A tryptophan in a loop marks one end of the binding site on this target, a methyltransferase domain protein from Rhizobiaceae. The starting design, a 64-residue minibinder with a short strand and two helices, rests the end of its second helix against it.

Target sequence: MTGHAFQVLLDENAILATLAVMREHLAAGGRIVFESRNPAIDWKARWDGGVFEVIHDGLVVRKTRDVVSYDEGRAHFETRYHFPEETLVSESELLFLSRNDIERHLEASGLRADAVYGDWDRQPFDERNAEEMIFVVRRAS

Starting binder: NEEIIFIAFSSDLEILQRKMELLESILKKGNLSKKSKRELRIVLEDLEEQYRESIKKFEKFLEE

Co-folded model of the target and the binder:
């Protein structure tokens, strides 16, 4: 079952409620795996003003991305798809919590991170440079 | 008795799903020109591929 993405949980109550449900469904010896982006990376600079092309069968659709706001780890960004007759806007919000904040929420929920990796190949987490944090989580006791 | 249950979620997957749902709803309305419909389908195919690639990464991770 795919749960809600961790970064779309925009406040502490949503985070703790989601973690509580996950812990309730976790079998003995079970693990929870999720990813969140590392806030040490300057995501505003990385994502703002992005221009991309989607190319298929000789057709090109232009896609742009703008960061509308980024305050206290909360990002509001927009993706625009530039079609011949209109531009469509997709809006999203994400919360970028630090590793320490996430671990604090895990502990408050009776959970514990057994490992934090920097990428899906299980490379060690580099706090300065890793773009992703991949948490492997179990019951605390 | 060691039962491992992986509950995986990713902000990228959720965003991709929301974008696909938005574009599918617009395509269903049928108010677009033939050219715009074709270009919208191209974007949907790209989003679906990104979704599948993300799922493959997660599945490979679980295999250890």
């Amino acid at each position: 079952m795919t749960g809600h993405a961790f970064q779309v949980l925009l406040d502490e109550n949503a985070i703790l409620a989601t973690l509580a449900v996950m812990r309730e469904h976790l079998a003995a010896g079970g693990r929870i795996v999720f990813e969140s982006r590392n806030p040490a990376i300057d995501w505003k600079a990385r994502w703002d003003g992005g221009v991309f092309e989607v190319i298929h069968d000789g057709l090109v659709v232009r896609k742009t991305r703008d960061v509308v706001s980024y305050d206290e780890g909360r990002a509001h960004f927009e993706t625009r798809y530039h079609f011949p007759e209109e531009t469509l806007v997709s809006e999203s919000e994400l919360l970028f919590l630090s590793r320490n904040d996430i671990e604090r929420h895990l502990e408050a929920s009776g959970l514990r991170a057994d490992a934090v990796y920097g990428d899906w190949d299980r490379q060690p987490f580099d706090e300065r440079n890793a773009e992703e944090m991949i948490f492997v989580v179990r019951r605390a006791s | 008795n060691e039962e491992i249950i992986f509950i995986a979620f990713s902000s990228d997957l959720e965003i991709l799903q929301r974008k696909m749902e938005l574009l599918e709803s617009i395509l269903k309305k049928g108010n677009l020109s033939k050219k715009s419909k074709r270009e919208l389908r191209i974007v949907l195919e790209d989003l679906e591929e990104q979704y599948r690639e993300s799922i493959k990464k997660f599945e490979k991770f679980l295999e250890e």

All structures and binding effects here are computed, and none is an experimental measurement. Each step makes mutations in the parent sequence, meaning the best binder so far, and is judged against it.

## Step 1: Positions 12 and 42

Problem: If D12->Q and I42->H go into the binder, is the complex more or less stable?

Solution: Less stable, by prediction, and the variant cannot be placed reliably. In the parent sequence, D12 forms a salt bridge with target R37, while I42 lies against target H56 and L59. Losing either the charge or the hydrophobic contact could be responsible.

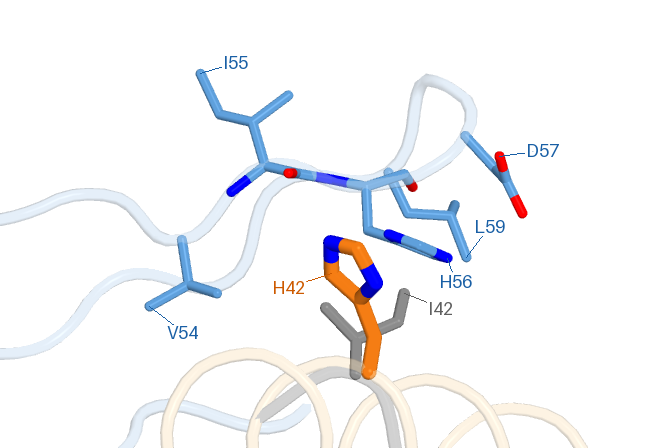
I42->H laid onto the earlier pose, with the old side chain gray, the new one orange, and target residues including H56 and L59 blue. Dashes in these pictures mark polar contacts in a single prediction; the text follows the consensus of the predictions, so the two can differ.

## Step 2: Positions 9, 11 and 61

Problem: Is the variant with F9->N, S11->N and F61->M predicted to be the better binder?

Solution: No, predicted worse, with its position on the target uncertain. Binder F9 normally meets target F6, M22 and F34, S11 hydrogen-bonds to target Q7 and R37, and F61 sits among target V33, Y117 and W120. Removing both rings probably sacrifices hydrophobic packing.

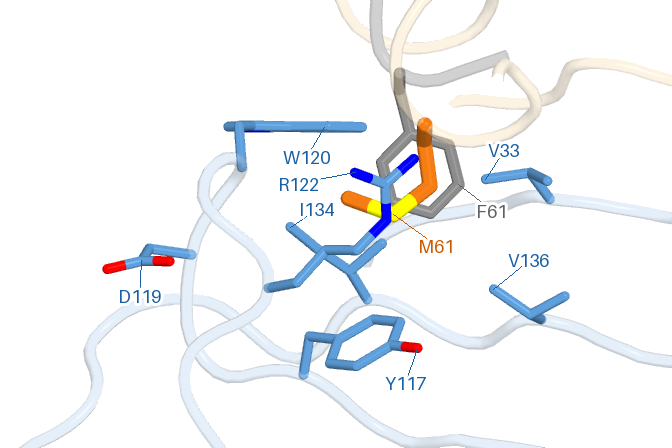
F61->M beside target V33, Y117, W120 and R122.

## Step 3: Positions 23 and 33

Problem: Do L23->M and S33->T improve binding, or are they a liability?

Solution: Neither; the pair is predicted to be neutral and is not kept. In the first helix, M23 reaches target Y81 and L88, where leucine only grazes L88. In the following loop, T33 preserves serine's hydroxyl and the hydrogen bond to target E85.

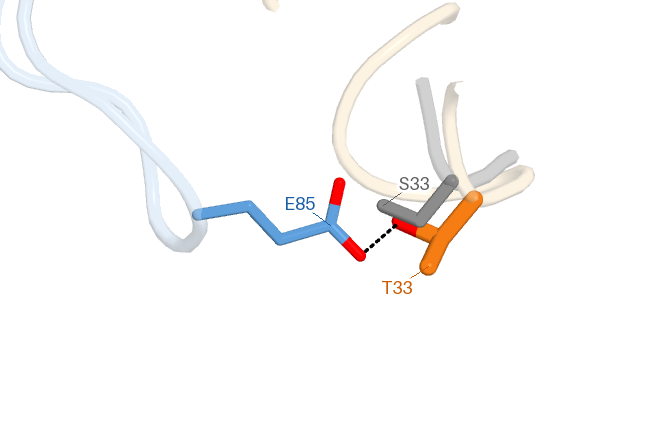
S33->T next to target E85.

## Step 4: Positions 12, 57 and 61

Problem: With D12->T, K57->R and F61->Y, does the binder become less sticky?

Solution: Yes, far less sticky in the prediction, and no dependable arrangement emerges to show why. Threonine cannot keep the salt bridge to target R37, and tyrosine's hydroxyl may fit poorly near target I134 and V136. The mutation at 57, beside target W120, could also contribute.

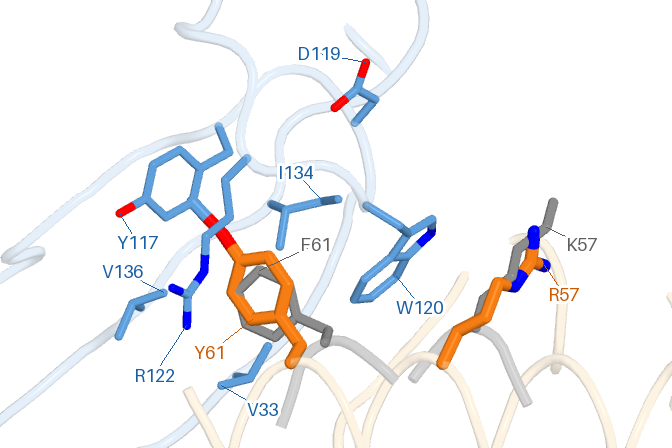
F61->Y and K57->R with target Y117, W120, I134 and V136.

## Step 5: Positions 32 and 46

Problem: What do L32->V and D46->I do to affinity?

Solution: They leave predicted affinity about unchanged, so the parent sequence stays. I46, in the second helix, adds target V61 to the existing contact with V54, while loop residue 32 loses a marginal touch on target E86. The binder shifts and sheds some contacts around its strand, perhaps offsetting any gain.

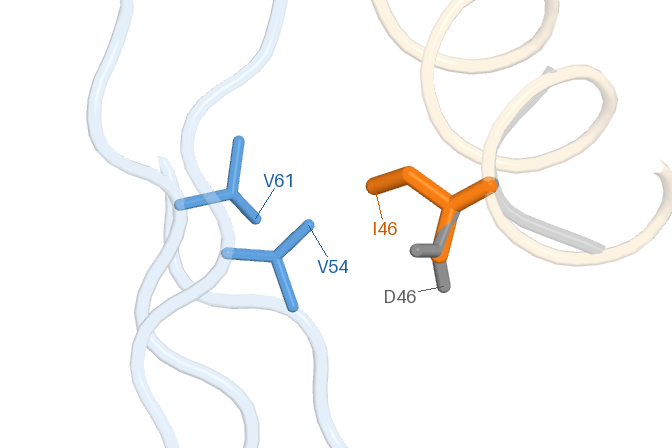
D46->I near target V54 and V61, with the old binder laid onto the new pose.

## Step 6: Positions 5 and 39

Problem: If the binder takes I5->G and E39->Y, does it lose grip on the target?

Solution: No, its modelled grip tightens greatly, and both mutations enter the parent sequence. Y39, in the second helix, keeps glutamate's contacts with target V61, F83 and P84 and adds L59. A ring plausibly suits this hydrophobic patch better than a charge does.

G5 gives up packing against target A27 but retains its backbone hydrogen bond to target R31. Meanwhile, binder I4 gains backbone bonds to target H25 and A27, perhaps helped by glycine's flexibility. Either mutation, or both, may account for the gain.

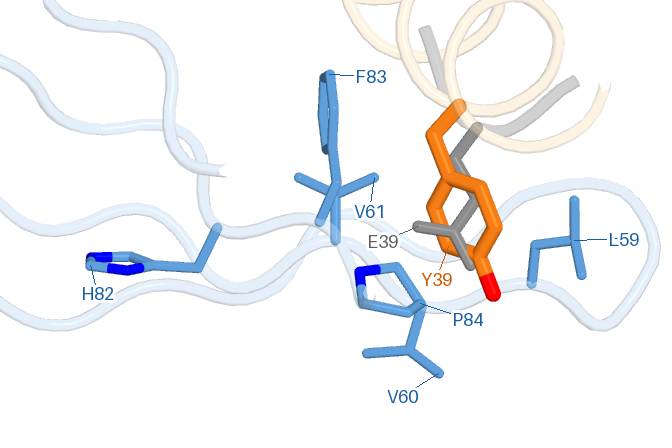
E39->Y among target L59, V61, F83 and P84.

## Step 7: Positions 2 and 64

Problem: Is the complex more or less stable with E2->V and E64->N?

Solution: About equally stable, as computed, and neither is retained. Binder position 2 only brushes target H25 in either form. N64 still touches target R122 but lacks glutamate's salt bridge, suggesting that this terminal charge pair matters little.

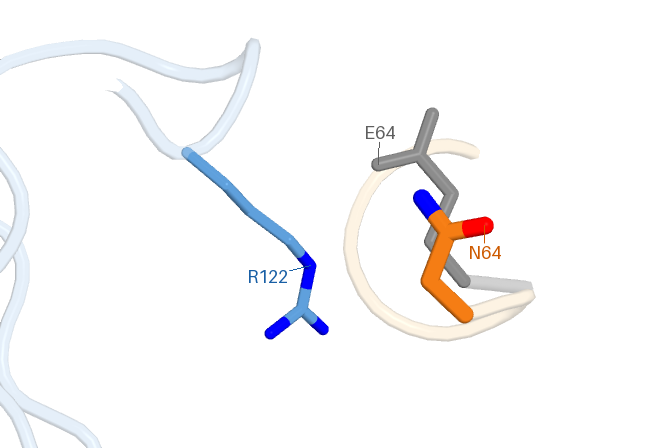
E64->N beside target R122.

## Step 8: Positions 37 and 61

Problem: Do K37->E and F61->I make a better binder?

Solution: No, the prediction is worse. Binder position 37 has no lasting target contact before or after. I61 still meets target V33, Y117, W120 and R122 but falls short of I134 and V136. Incomplete filling of this pocket is a likely cause, although the charge reversal cannot be excluded.

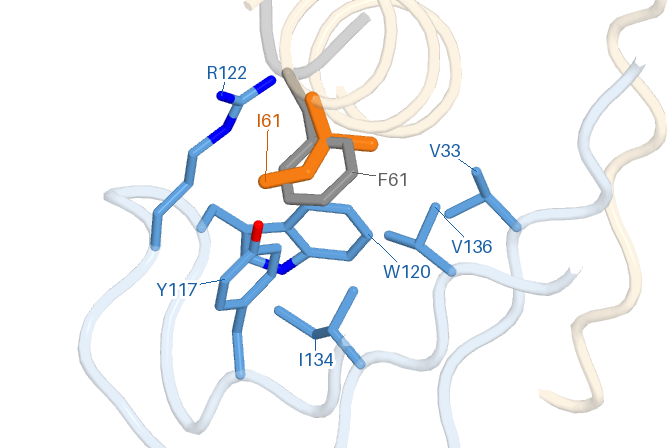
F61->I with target V33, W120, I134 and V136.

## Step 9: Positions 39 and 61

Problem: Are Y39->W and F61->D a help to binding or a liability?

Solution: A large predicted liability, leaving no trustworthy bound structure. Aspartate would bring a charge into the mostly hydrophobic pocket that binder F61 occupies, which is usually costly. Tryptophan might also crowd the patch around target F83.

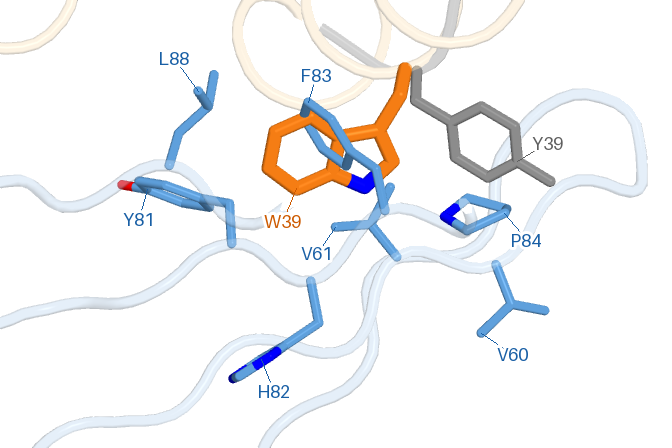
Y39->W laid onto the earlier pose, near target V61, Y81, F83 and P84.

## Step 10: Positions 4, 6 and 11

Problem: Does the binder become less sticky with I4->Y, F6->D and S11->Q?

Solution: No, it is predicted to become stickier, and all three are carried forward. Y4 preserves the backbone bonds to target H25 and A27. On the strand, D6 gives up contact with target V33 but forms a salt bridge with target R31.

At the start of the first helix, Q11 trades serine's bonds to the backbone of target F6 and Q7 for bonds to target S36 and the L95 backbone, and also touches L94. Charge pairing and glutamine's longer reach may both help, but their shares are unknown.

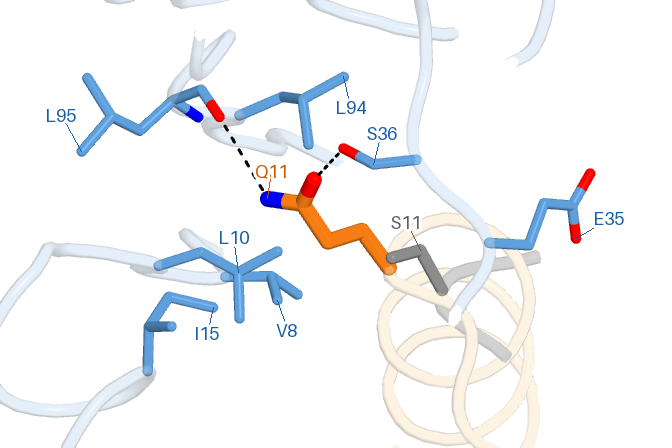
S11->Q among target E35, S36, L94 and L95.

## Step 11: Positions 33, 57 and 58

Problem: How does affinity respond to S33->P, K57->L and F58->V?

Solution: Computed affinity stays about the same, as does the choice of parent sequence. P33 loses the hydrogen bond to target E85. L57 and V58 both remain against target W120, though V58 no longer reaches target V33. These losses may be minor, or balanced by new contacts between the first helix and target F6 and V8.

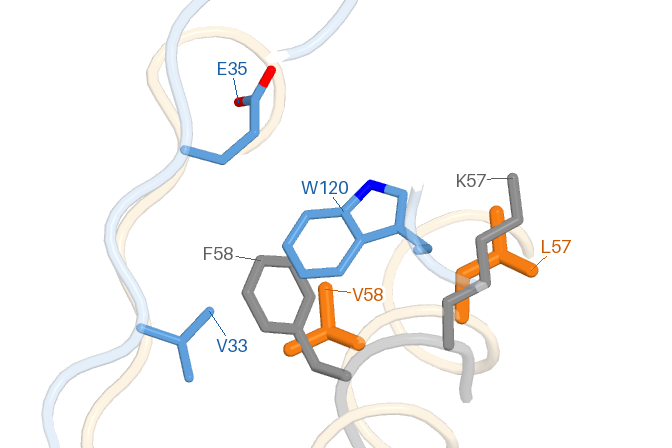
F58->V and K57->L near target V33, E35 and W120.

## Step 12: Positions 4, 39 and 57

Problem: Would a variant with Y4->Q, Y39->I and K57->E lose grip?

Solution: Yes, its predicted grip loosens sharply. Q4 loses the backbone bonds to target H25 and A27. I39 touches the same target residues as tyrosine, though with a smaller side chain, and E57 adds a hydrogen bond to target W120. Release of the binder's opening loop is the most visible explanation, but it is not tested alone.

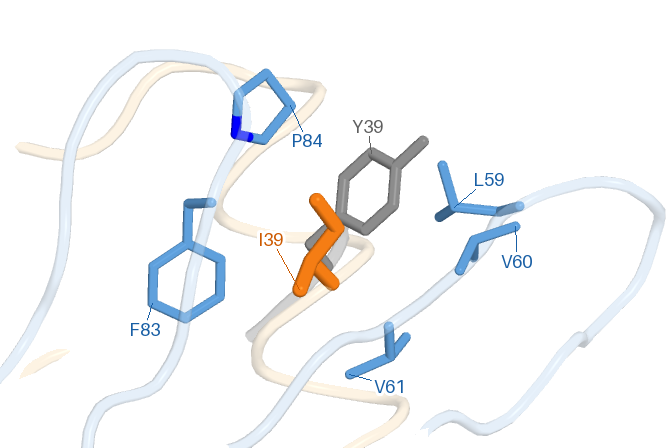
Y39->I against target L59, V61, F83 and P84.

## Step 13: Positions 18 and 19

Problem: If R18->Q and K19->R go into the first helix, is the complex more or less stable?

Solution: More stable, by prediction, and both join the parent sequence. Q18 largely withdraws from target V8. R19 keeps lysine's hydrogen bond to target T79, adds bonds to target S90 and S92, and leans on Y81. Arginine's broad, donor-rich tip seems well matched to these hydroxyls, though Q18 may contribute too.

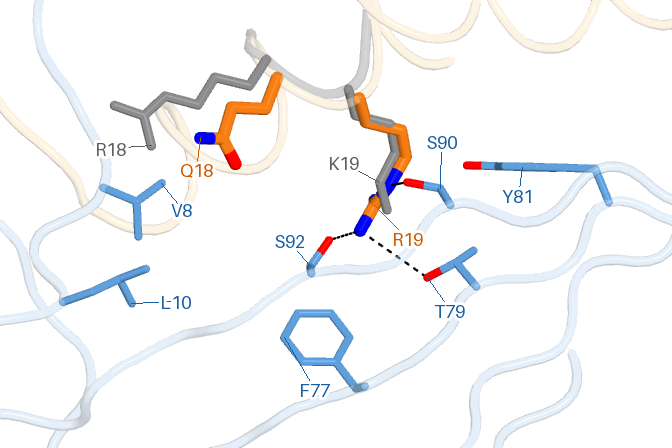
K19->R and R18->Q with target V8, T79, Y81, S90 and S92.

## Step 14: Positions 14 and 61

Problem: Is the variant with E14->D and F61->I expected to bind better?

Solution: No, it is expected to bind worse. In the first helix, E14 spans target F6, Q7 and V8, whereas the shorter D14 reaches only F6. I61 again misses target I134 and V136. Reduced reach at either site could explain the decline.

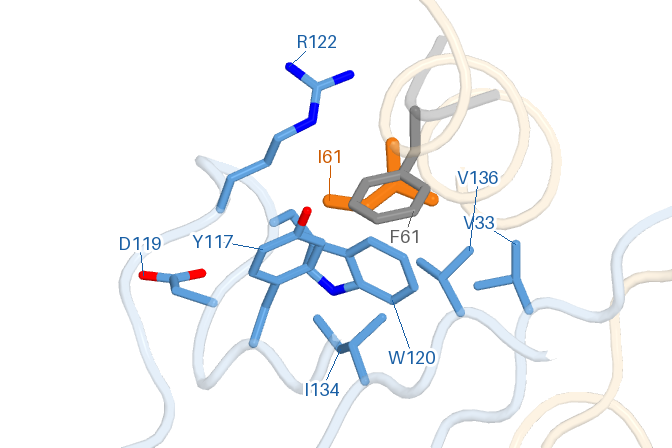
F61->I beside target Y117, W120, I134 and V136.

## Step 15: Positions 14 and 36

Problem: Does pairing E14->D with S36->K improve binding, or is it a liability?

Solution: It is a severe predicted liability, even though K36, in the second helix, gains a salt bridge to target E86. As in step 14, D14 loses target Q7 and V8, and binder Q11 loses its backbone bond to target E35. The repetition casts suspicion on D14, but the contacts do not explain why this drop is larger.

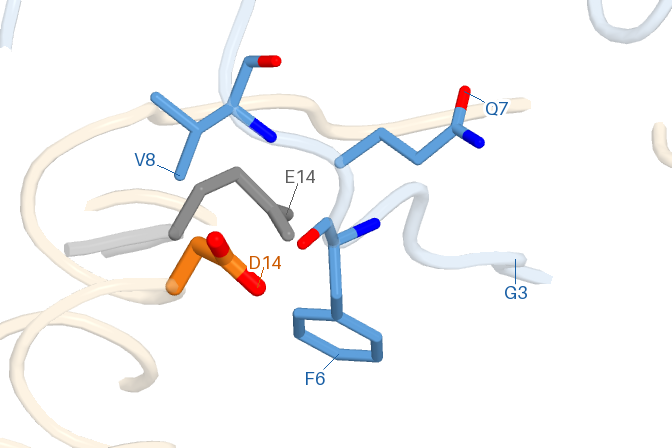
E14->D near target F6, Q7 and V8.

## Step 16: Positions 9 and 58

Problem: With F9->S and F58->H, is the binder less sticky toward the target?

Solution: Yes, less sticky as modelled. S9 bonds to the backbone of target A5 and still touches M22, but loses the ring's contacts with target F6, L9, T18 and F34. H58 stays on target W120 and exchanges contact with V33 for a hydrogen bond to E35. The new polar bonds apparently do not repay the lost packing.

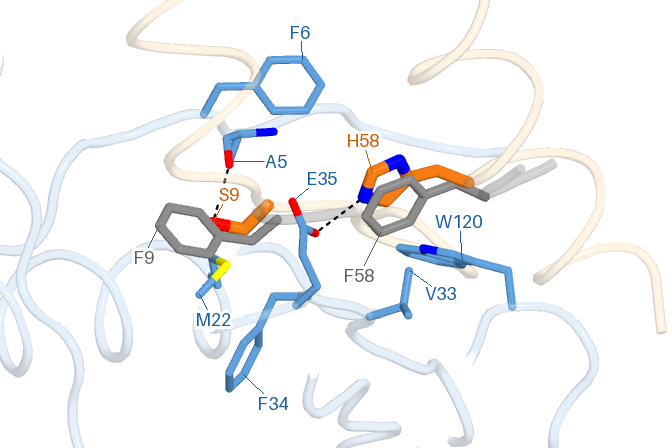
F9->S and F58->H with target A5, M22, F34, E35 and W120.

## What the target wants

The best design comes from step 13 and is predicted to bind far better than the start. It carries I4->Y, I5->G, F6->D, S11->Q, R18->Q, K19->R and E39->Y.

Final binder: NEEYGDIAFSQDLEILQQRMELLESILKKGNLSKKSKRYLRIVLEDLEEQYRESIKKFEKFLEE

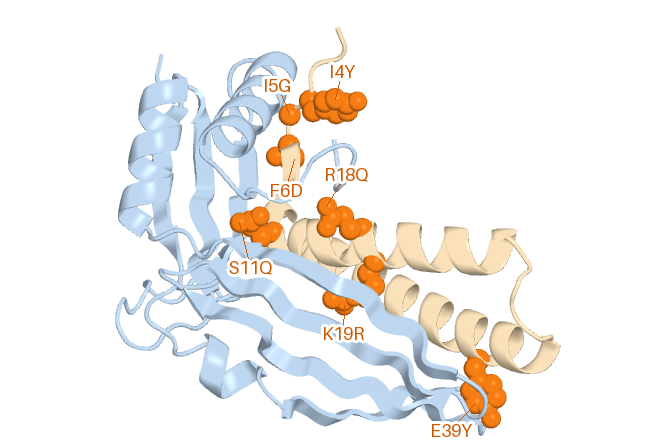
The final complex, with the target pale blue, the binder pale orange, and side chains that differ from the start as orange spheres.

The predictions favor a binder whose backbone pairs with the target strand from R31 to E35, with Y4 and G5 holding the preceding loop in place. They also favor hydrophobic side chains at three sites: binder I7 and F9 around target M22, binder Y39 on target L59, V61 and F83, and binder F61 reaching past target W120 to I134 and V136.

Around these, the favored polar residues are an acid at binder position 6 for target R31, glutamine at 11 for the target backbone, and arginine at 19 for target T79, S90 and S92. Binder D12 and E14 are best left alone, while positions 2, 23, 32, 33, 46 and 64 appear tolerant of the mutations tried.

The predictions argue against shrinking the aromatic anchors, making them more polar, or disturbing the backbone bonds at binder position 4, and an added hydrogen bond or salt bridge is no guarantee of improvement. Because every step combines mutations, each preference for a single position remains an inference.